# A nanobody against the strands and loops of an HK97 gp10 family protein

The surface covered by this nanobody is a patch of short strands and adjoining loops, where acidic side chains lie among valines and accessible backbone groups. It belongs to an HK97 gp10 family phage protein from a Thermoprotei archaeon.

Target sequence: MIKLYRKLGRIALKEFSDIVVDVEYREDRLRIHIVDGSFLDVWFSLTIKGKYAYHWERRFINGTVYRWDNARHEKWRSIGTYPHHFHEGTREKVKPFYAAKSPEDNFRKVLKYIRNYLSSRK

Starting nanobody: EVQLVESGGGLVQAGGSLRLSCAASGSTSNRLAQRWYRQAPGKQRELVASITRRGNTYYVDSVKGRFTISRDNAENTLYLQMNSLKPEDTAVYYCWDLIKQGGLREYWGQGTQVTVSS

Co-folded model of the target and the binder:
């Protein structure tokens, strides 16, 4: 798991240097510090194979949170990509998440979303 | 230990300009980002502008096109050029450094008052 987090950290620093300030390797997750003062936390389960969460924290900025995860909540069973889903801005606004095969490509999808979000709000 | 001192604040008429400076002293090797924040009376502190060590900038919508963040690494000084000032820009302005010293360390200046009269 530590090897995967370091690989993702290198992707963030190399491919997303326009929006990434630095990366922080915490004991249980990777934190990506974003240019607008927000952060993205990346977490992979050590006990449940393939379980993940990407949590973009913006509550301190404008009261919003963006979260991509595959937690199996009955509430989201009707989403076409279940268990994969995306909370857009609030916990209650849920959309499909078309997850990639690799954690690296999922991470890139998430960072591309953030890059586009920050560019659109120019 | 890093100390940040802002200067260049003051009273200015709407439509005017000011340039804020933030002089840093102490060990600033491994600086990752620098920012300007502001706080108006009764409001929470908000980001104004950010610059990364690679020179990538970010501005909040309310100041974009009017404010420019820049720095002089040789003088260890951060700048905020503020043009087309509005009464809504009235606040205490703070500079901020993020420096990697084992872990991530934040440093704040004391603040400088900017007052924009209508």

All structures and binding effects described here come from a predictive model, with none measured in the laboratory. Numbering is sequential along each chain and follows no antibody scheme. Target residues are always labelled as such; all others belong to the binder.

At the start, CDR1 sets L32 against target D22 and A33 against target V21, while R35 hydrogen-bonds to the backbone of target I34. CDR2 covers target S17, D18, V35 and D36. In CDR3, K100 forms a salt bridge with target D22, and L104 rests on target H33. Each variant is made from the working design, the best one so far, and is compared with it.

## The loop at target S17 and the strand at target D22

The R54I+N56G variant reduces predicted binding relative to the starting design, which is retained. R54 originally lies against target S17, while N56 hydrogen-bonds to that residue's backbone and contacts target D18. The variant cannot be placed reliably on the target. Lost polar contacts or a more flexible CDR2 could be responsible, but the two substitutions cannot be separated.

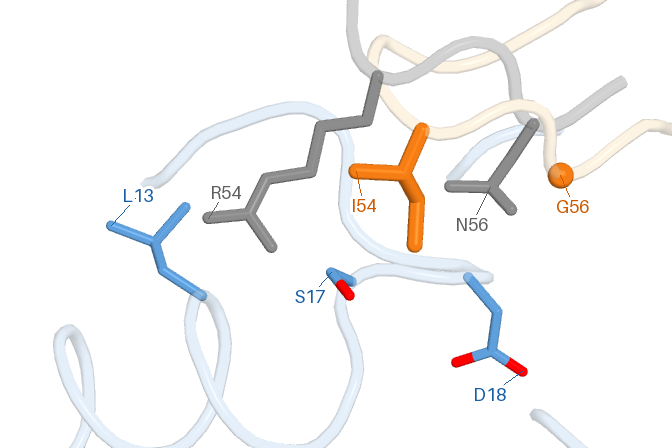
R54I+N56G near target L13, S17 and D18, with old side chains in gray, new ones in orange and target residues in blue. Only one of the repeated predictions is pictured each time, with dashes for its possible hydrogen bonds; the text counts only contacts that most of the models share.

Introduced into the starting binder, L32A+N56H is a predicted improvement and becomes the working design. A32 keeps the contact with target D22. H56 gives up the backbone hydrogen bond but lies against target S17 and D18, and L104 now also reaches target D22. The imidazole may fit the loop well, or a smaller residue at 32 may ease crowding beside the aspartate; neither can be credited alone.

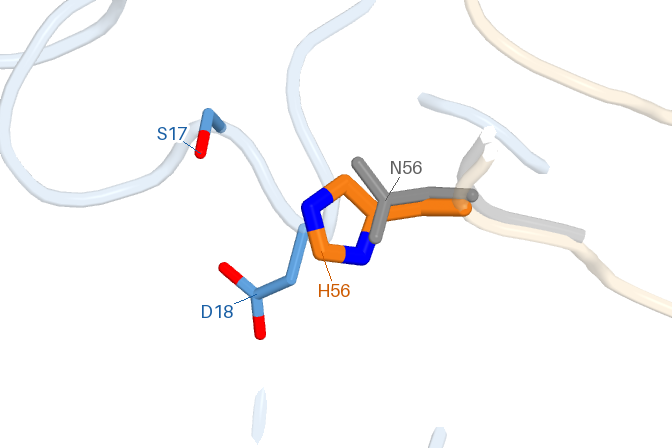
N56H beside target S17 and D18.

According to the prediction, the A32G variant binds worse than the working design. Alanine's methyl group rests against target D22, whereas glycine only grazes target V21 and D22. Removing the methyl probably costs some packing and loosens CDR1, so A32 stays.

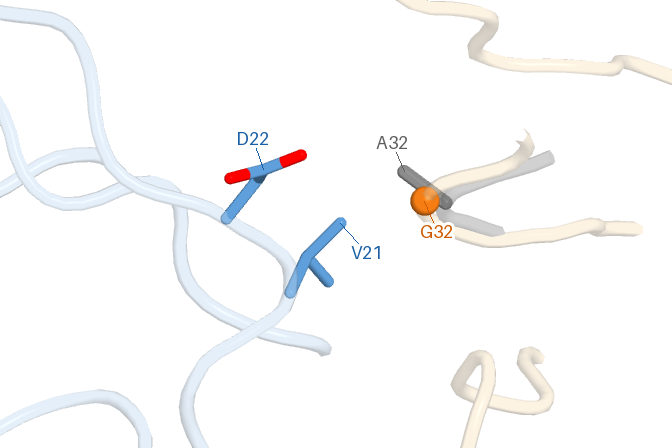
A32G beside target V21 and D22.

The H56R+L98Y variant sharply reduces predicted binding. It replaces the ring lying on target S17 and D18 with a long cation, and puts a bulky aromatic where L98 only brushes target V21. No dependable binding geometry emerges, so contacts cannot show which change is at fault.

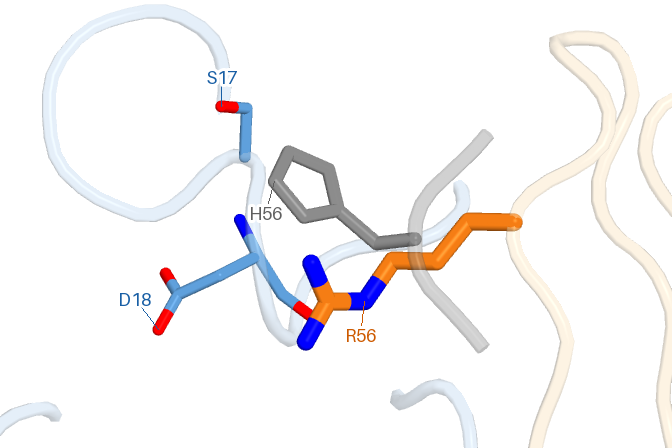
H56R beside target S17 and D18.

## Around target H33, I34 and V35

Introduced into CDR3, L104A is a large setback for predicted binding. Leucine spans target D22 and H33, and with alanine the model finds no convincing placement. A methyl group is presumably too short to cover this part of the strands.

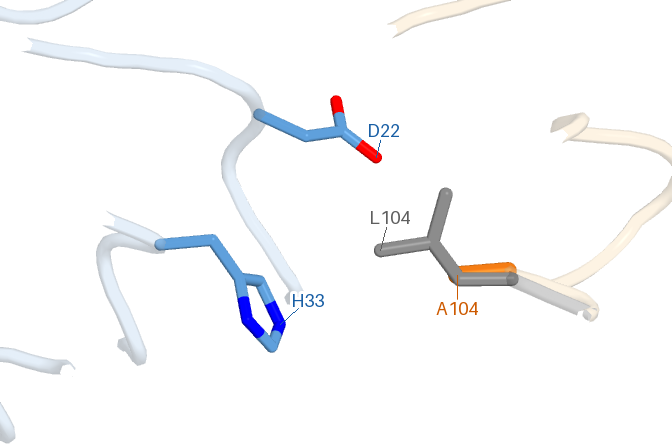
L104A beside target D22 and H33.

The R35N+R54H variant is predicted to bind far worse than the working design. The arginines supply the hydrogen bond to the backbone of target I34 and the contact with target S17; without them, the binder's position is uncertain. Asparagine can donate hydrogen bonds but may lack the reach needed at 35, although R54H could also contribute.

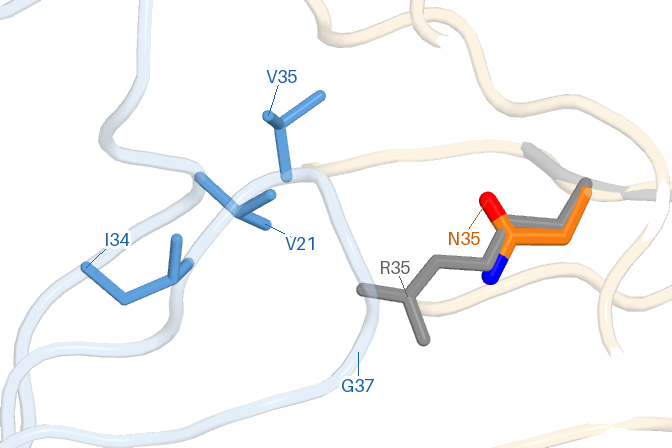
R35N, laid onto the earlier design's pose, with target V21, I34, V35 and G37.

The R35K+Y58S variant greatly lowers computed binding, and its placement is again unresolved. Lysine keeps the charge of R35 but lacks the flat guanidinium group suited to bonding with backbone, here that of target I34. Serine removes the ring that covers target V35, D36 and L118. Either loss could explain the result.

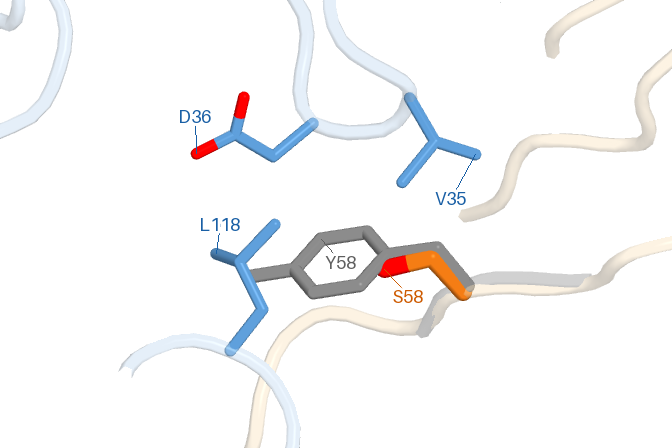
Y58S, laid onto the earlier design's pose, with target V35, D36 and L118.

## Along the strand from target V21 to E24

In this binder, K100G is a major predicted setback. The lysine's salt bridge with target D22 disappears, and glycine makes no lasting contact. R53 picks up a salt bridge to the same aspartate without rescuing the variant, which suggests that it matters where the positive charge comes from. Glycine may also loosen CDR3.

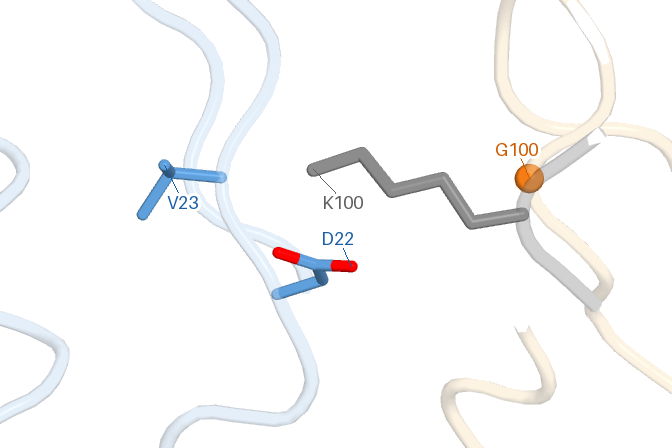
K100G beside target D22 and V23.

According to the prediction, the K100R variant binds better than the working design, and it is carried forward. Arginine preserves the salt bridge with target D22 and adds a hydrogen bond to the backbone of target V23. L104 shifts from target H33 to target E24, and R54 loses its contact with target S17. The likely advantage is that a guanidinium group can engage the carboxylate and the neighbouring backbone together.

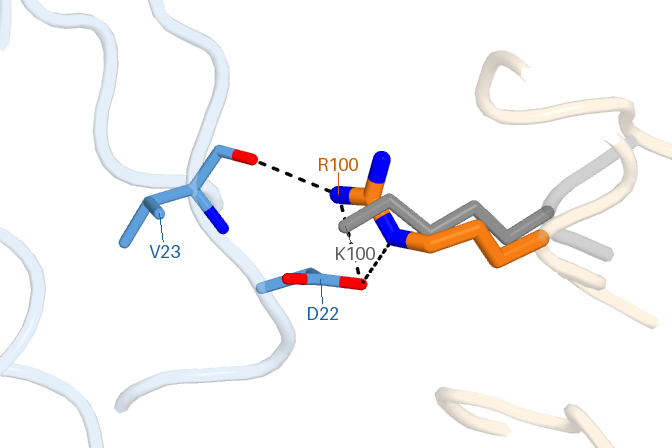
K100R beside target D22 and V23.

The T52L+L98G variant does essentially nothing to predicted binding and is not kept. T52 only skims the surface, whereas L52 settles against target D18, I19, V21 and V35. G98 loses leucine's faint contact with target V21, and framework residues D61 and K64 engage target R121. However, A32 leaves target D22, L104 leaves target E24, and R100 loses its bond to target V23. The gains and losses appear to cancel.

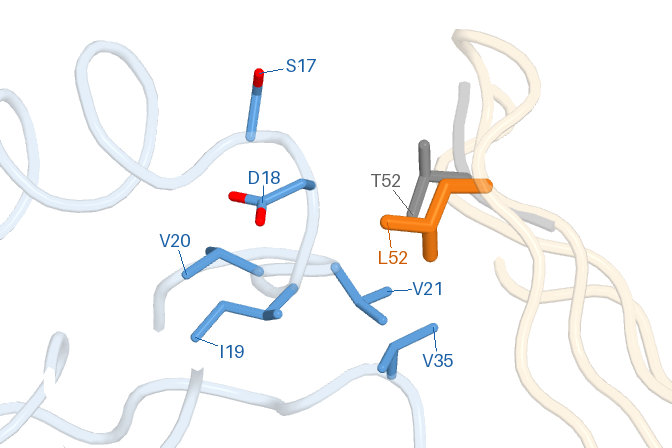
T52L among target S17, D18, I19, V20, V21 and V35.

Introduced into the working design, L104D is a severe setback for modelled binding. Leucine lies across target D22 and E24, while the aspartate variant has no reliable placement. A carboxylate between these acidic residues would probably be repelled, and it offers less surface for packing.

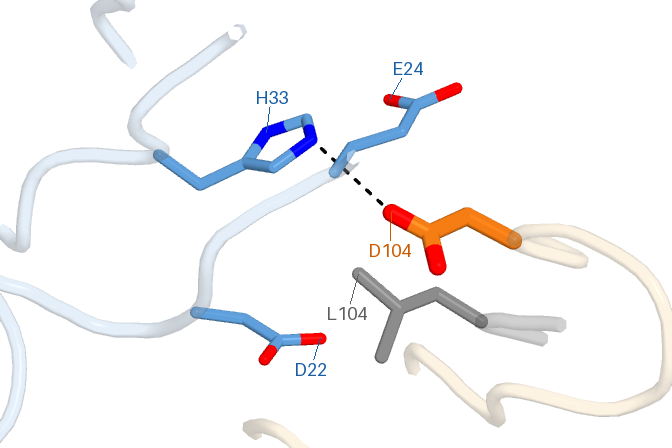
L104D beside target D22, E24 and H33.

The L104Y variant is predicted to bind far worse than the working design. Yet tyrosine keeps the contacts with target D22 and E24 and adds hydrogen bonds to target D22 and the backbone of target V23, while T52 gains contact with target V21. These contacts do not explain the loss. One possibility is that tyrosine competes with R100, which uses the same partners.

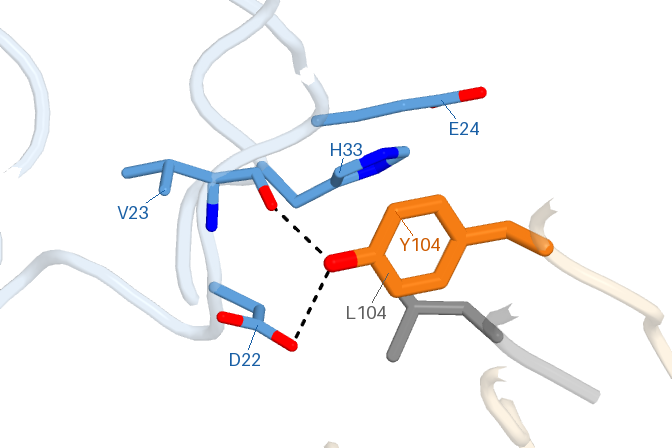
L104Y beside target D22, V23, E24 and H33.

## The loop at target V35 and D36

The Y58R variant strongly reduces predicted binding. Arginine still meets target V35 and D36 but misses target L118. The disturbance spreads: A32 and A33 leave target D22 and V21, R35 moves its backbone hydrogen bond from target I34 to target G37, and L47 gains a backbone bond with target F60. The tyrosine ring may therefore help set the position of the whole binder.

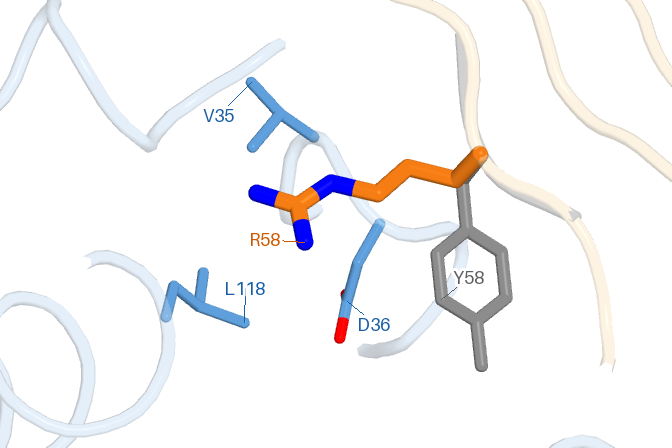
Y58R with target V35, D36 and L118, the old binder laid onto the new pose.

Introduced together, R35I+R100H are a large predicted setback, and the complex is left poorly defined. Isoleucine's side chain cannot hydrogen-bond to target I34. Histidine, shorter than arginine and mostly uncharged, is unlikely to hold both target D22 and V23. The share due to each substitution is unknown.

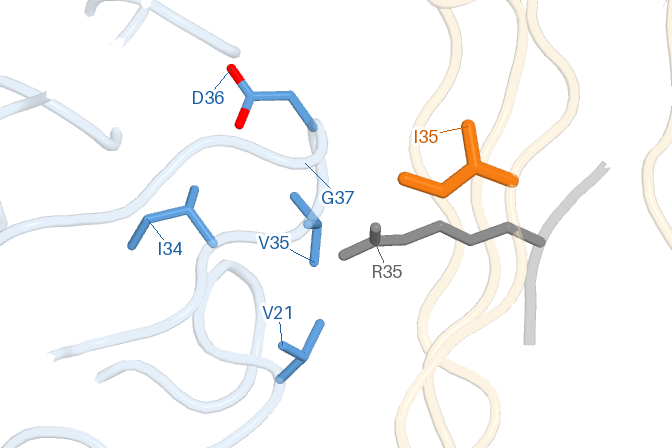
R35I beside target V21, I34, V35, D36 and G37.

According to the prediction, the Y58K variant binds far worse than the working design. Lysine retains contact with target D36 but loses target V35 and L118. As with Y58R, A32 and A33 lose their contacts and R35 lets go of target I34. A positive charge near the aspartate seems a poor exchange for a broad aromatic face.

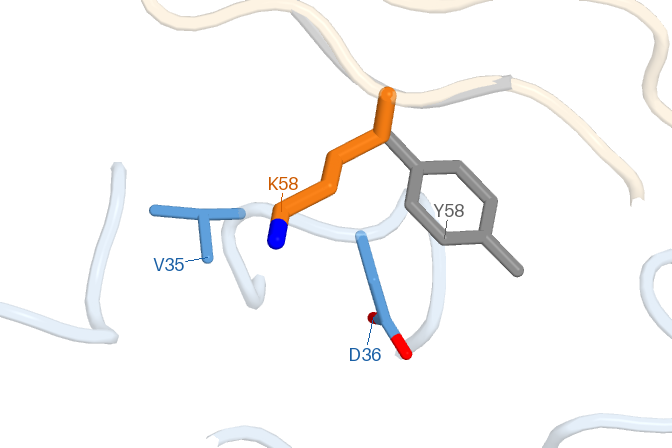
Y58K with target V35 and D36, the old binder laid onto the new pose.

The S50N variant improves predicted binding and becomes the working design. Serine both touches target V35 and hydrogen-bonds to its backbone, whereas asparagine keeps only the packing. The contacts do not account for the gain, though the larger amide may fill the space beside the valine more closely.

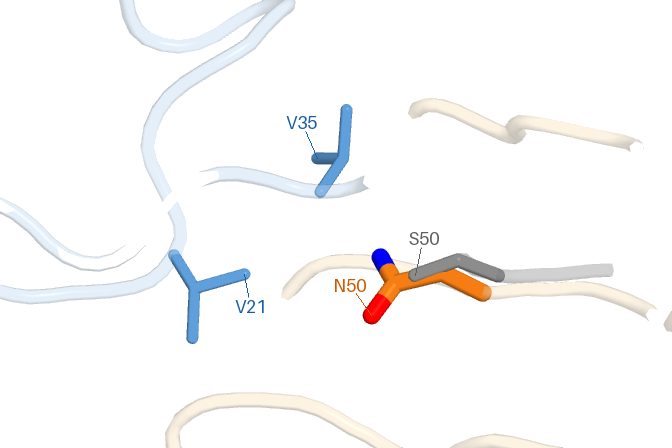
S50N beside target V21 and V35.

In this design, R35L+L98S is a large setback for computed binding. Leucine cannot replace the hydrogen bond from R35 to target I34, and serine removes a nonpolar side chain that lightly meets target V21. The variant cannot be positioned with confidence. This fits a need for arginine at 35, although L98S may share the responsibility.

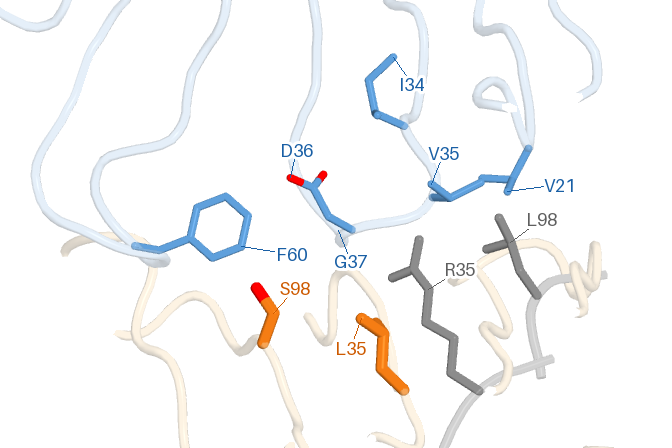
R35L+L98S with target V21, I34, V35, D36, G37 and F60.

The Y58V variant is predicted to bind far worse than the working design. The binder adopts a different pose, in which V58 meets target L13 and K14 instead of the tyrosine's partners, target V35, D36 and L118. A small nonpolar side chain apparently cannot stand in for the ring.

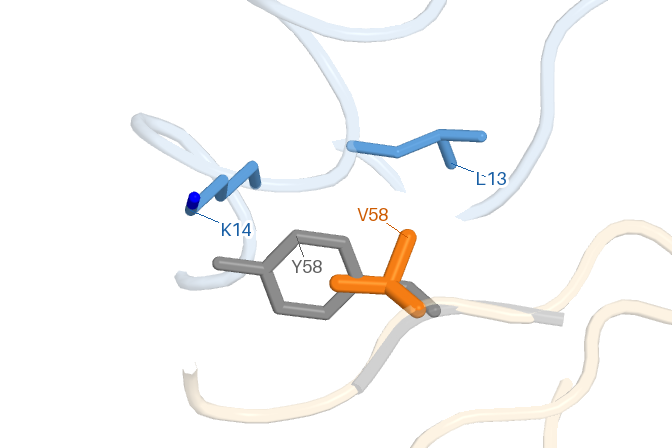
Y58V with target L13 and K14, the old binder laid onto the new pose.

## The interface as a whole

The best design carries L32A+S50N+N56H+K100R. It is predicted to bind far better than the starting nanobody, and its interface is modelled with confidence.

Final nanobody: EVQLVESGGGLVQAGGSLRLSCAASGSTSNRAAQRWYRQAPGKQRELVANITRRGHTYYVDSVKGRFTISRDNAENTLYLQMNSLKPEDTAVYYCWDLIRQGGLREYWGQGTQVTVSS

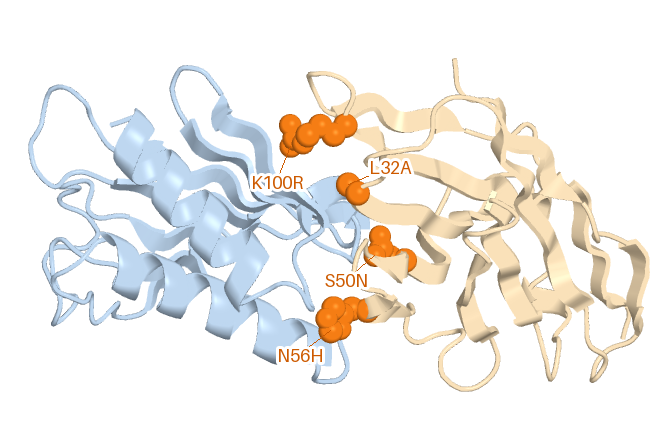
The whole final complex, with the target in pale blue, the binder in pale orange and side chains that differ from the start as orange spheres.

Along the acidic strand, the predictions favor arginine at 100, where it pairs with target D22 and bonds to the backbone of target V23. R53 also forms a salt bridge with that aspartate in the final complex. Beside them, leucine at 104 covers target D22 and E24 and is strongly preferred to alanine, aspartate or tyrosine. Alanine suits 32 better than glycine.

Over target V35, D36 and L118, the predictions favor tyrosine at 58, with asparagine at 50 alongside. They also support keeping R35 on the backbone of target I34 and H56 on target S17 and D18, although the evidence for both comes only from paired substitutions.

The changes to avoid, by these predictions, are glycine at 32 or 100, negative charge at 104, and a cationic or small side chain in place of Y58. Extra contacts alone are a poor guide: the modelled surface appears to favor side chains that fit while preserving the arrangement around target D22 and V35.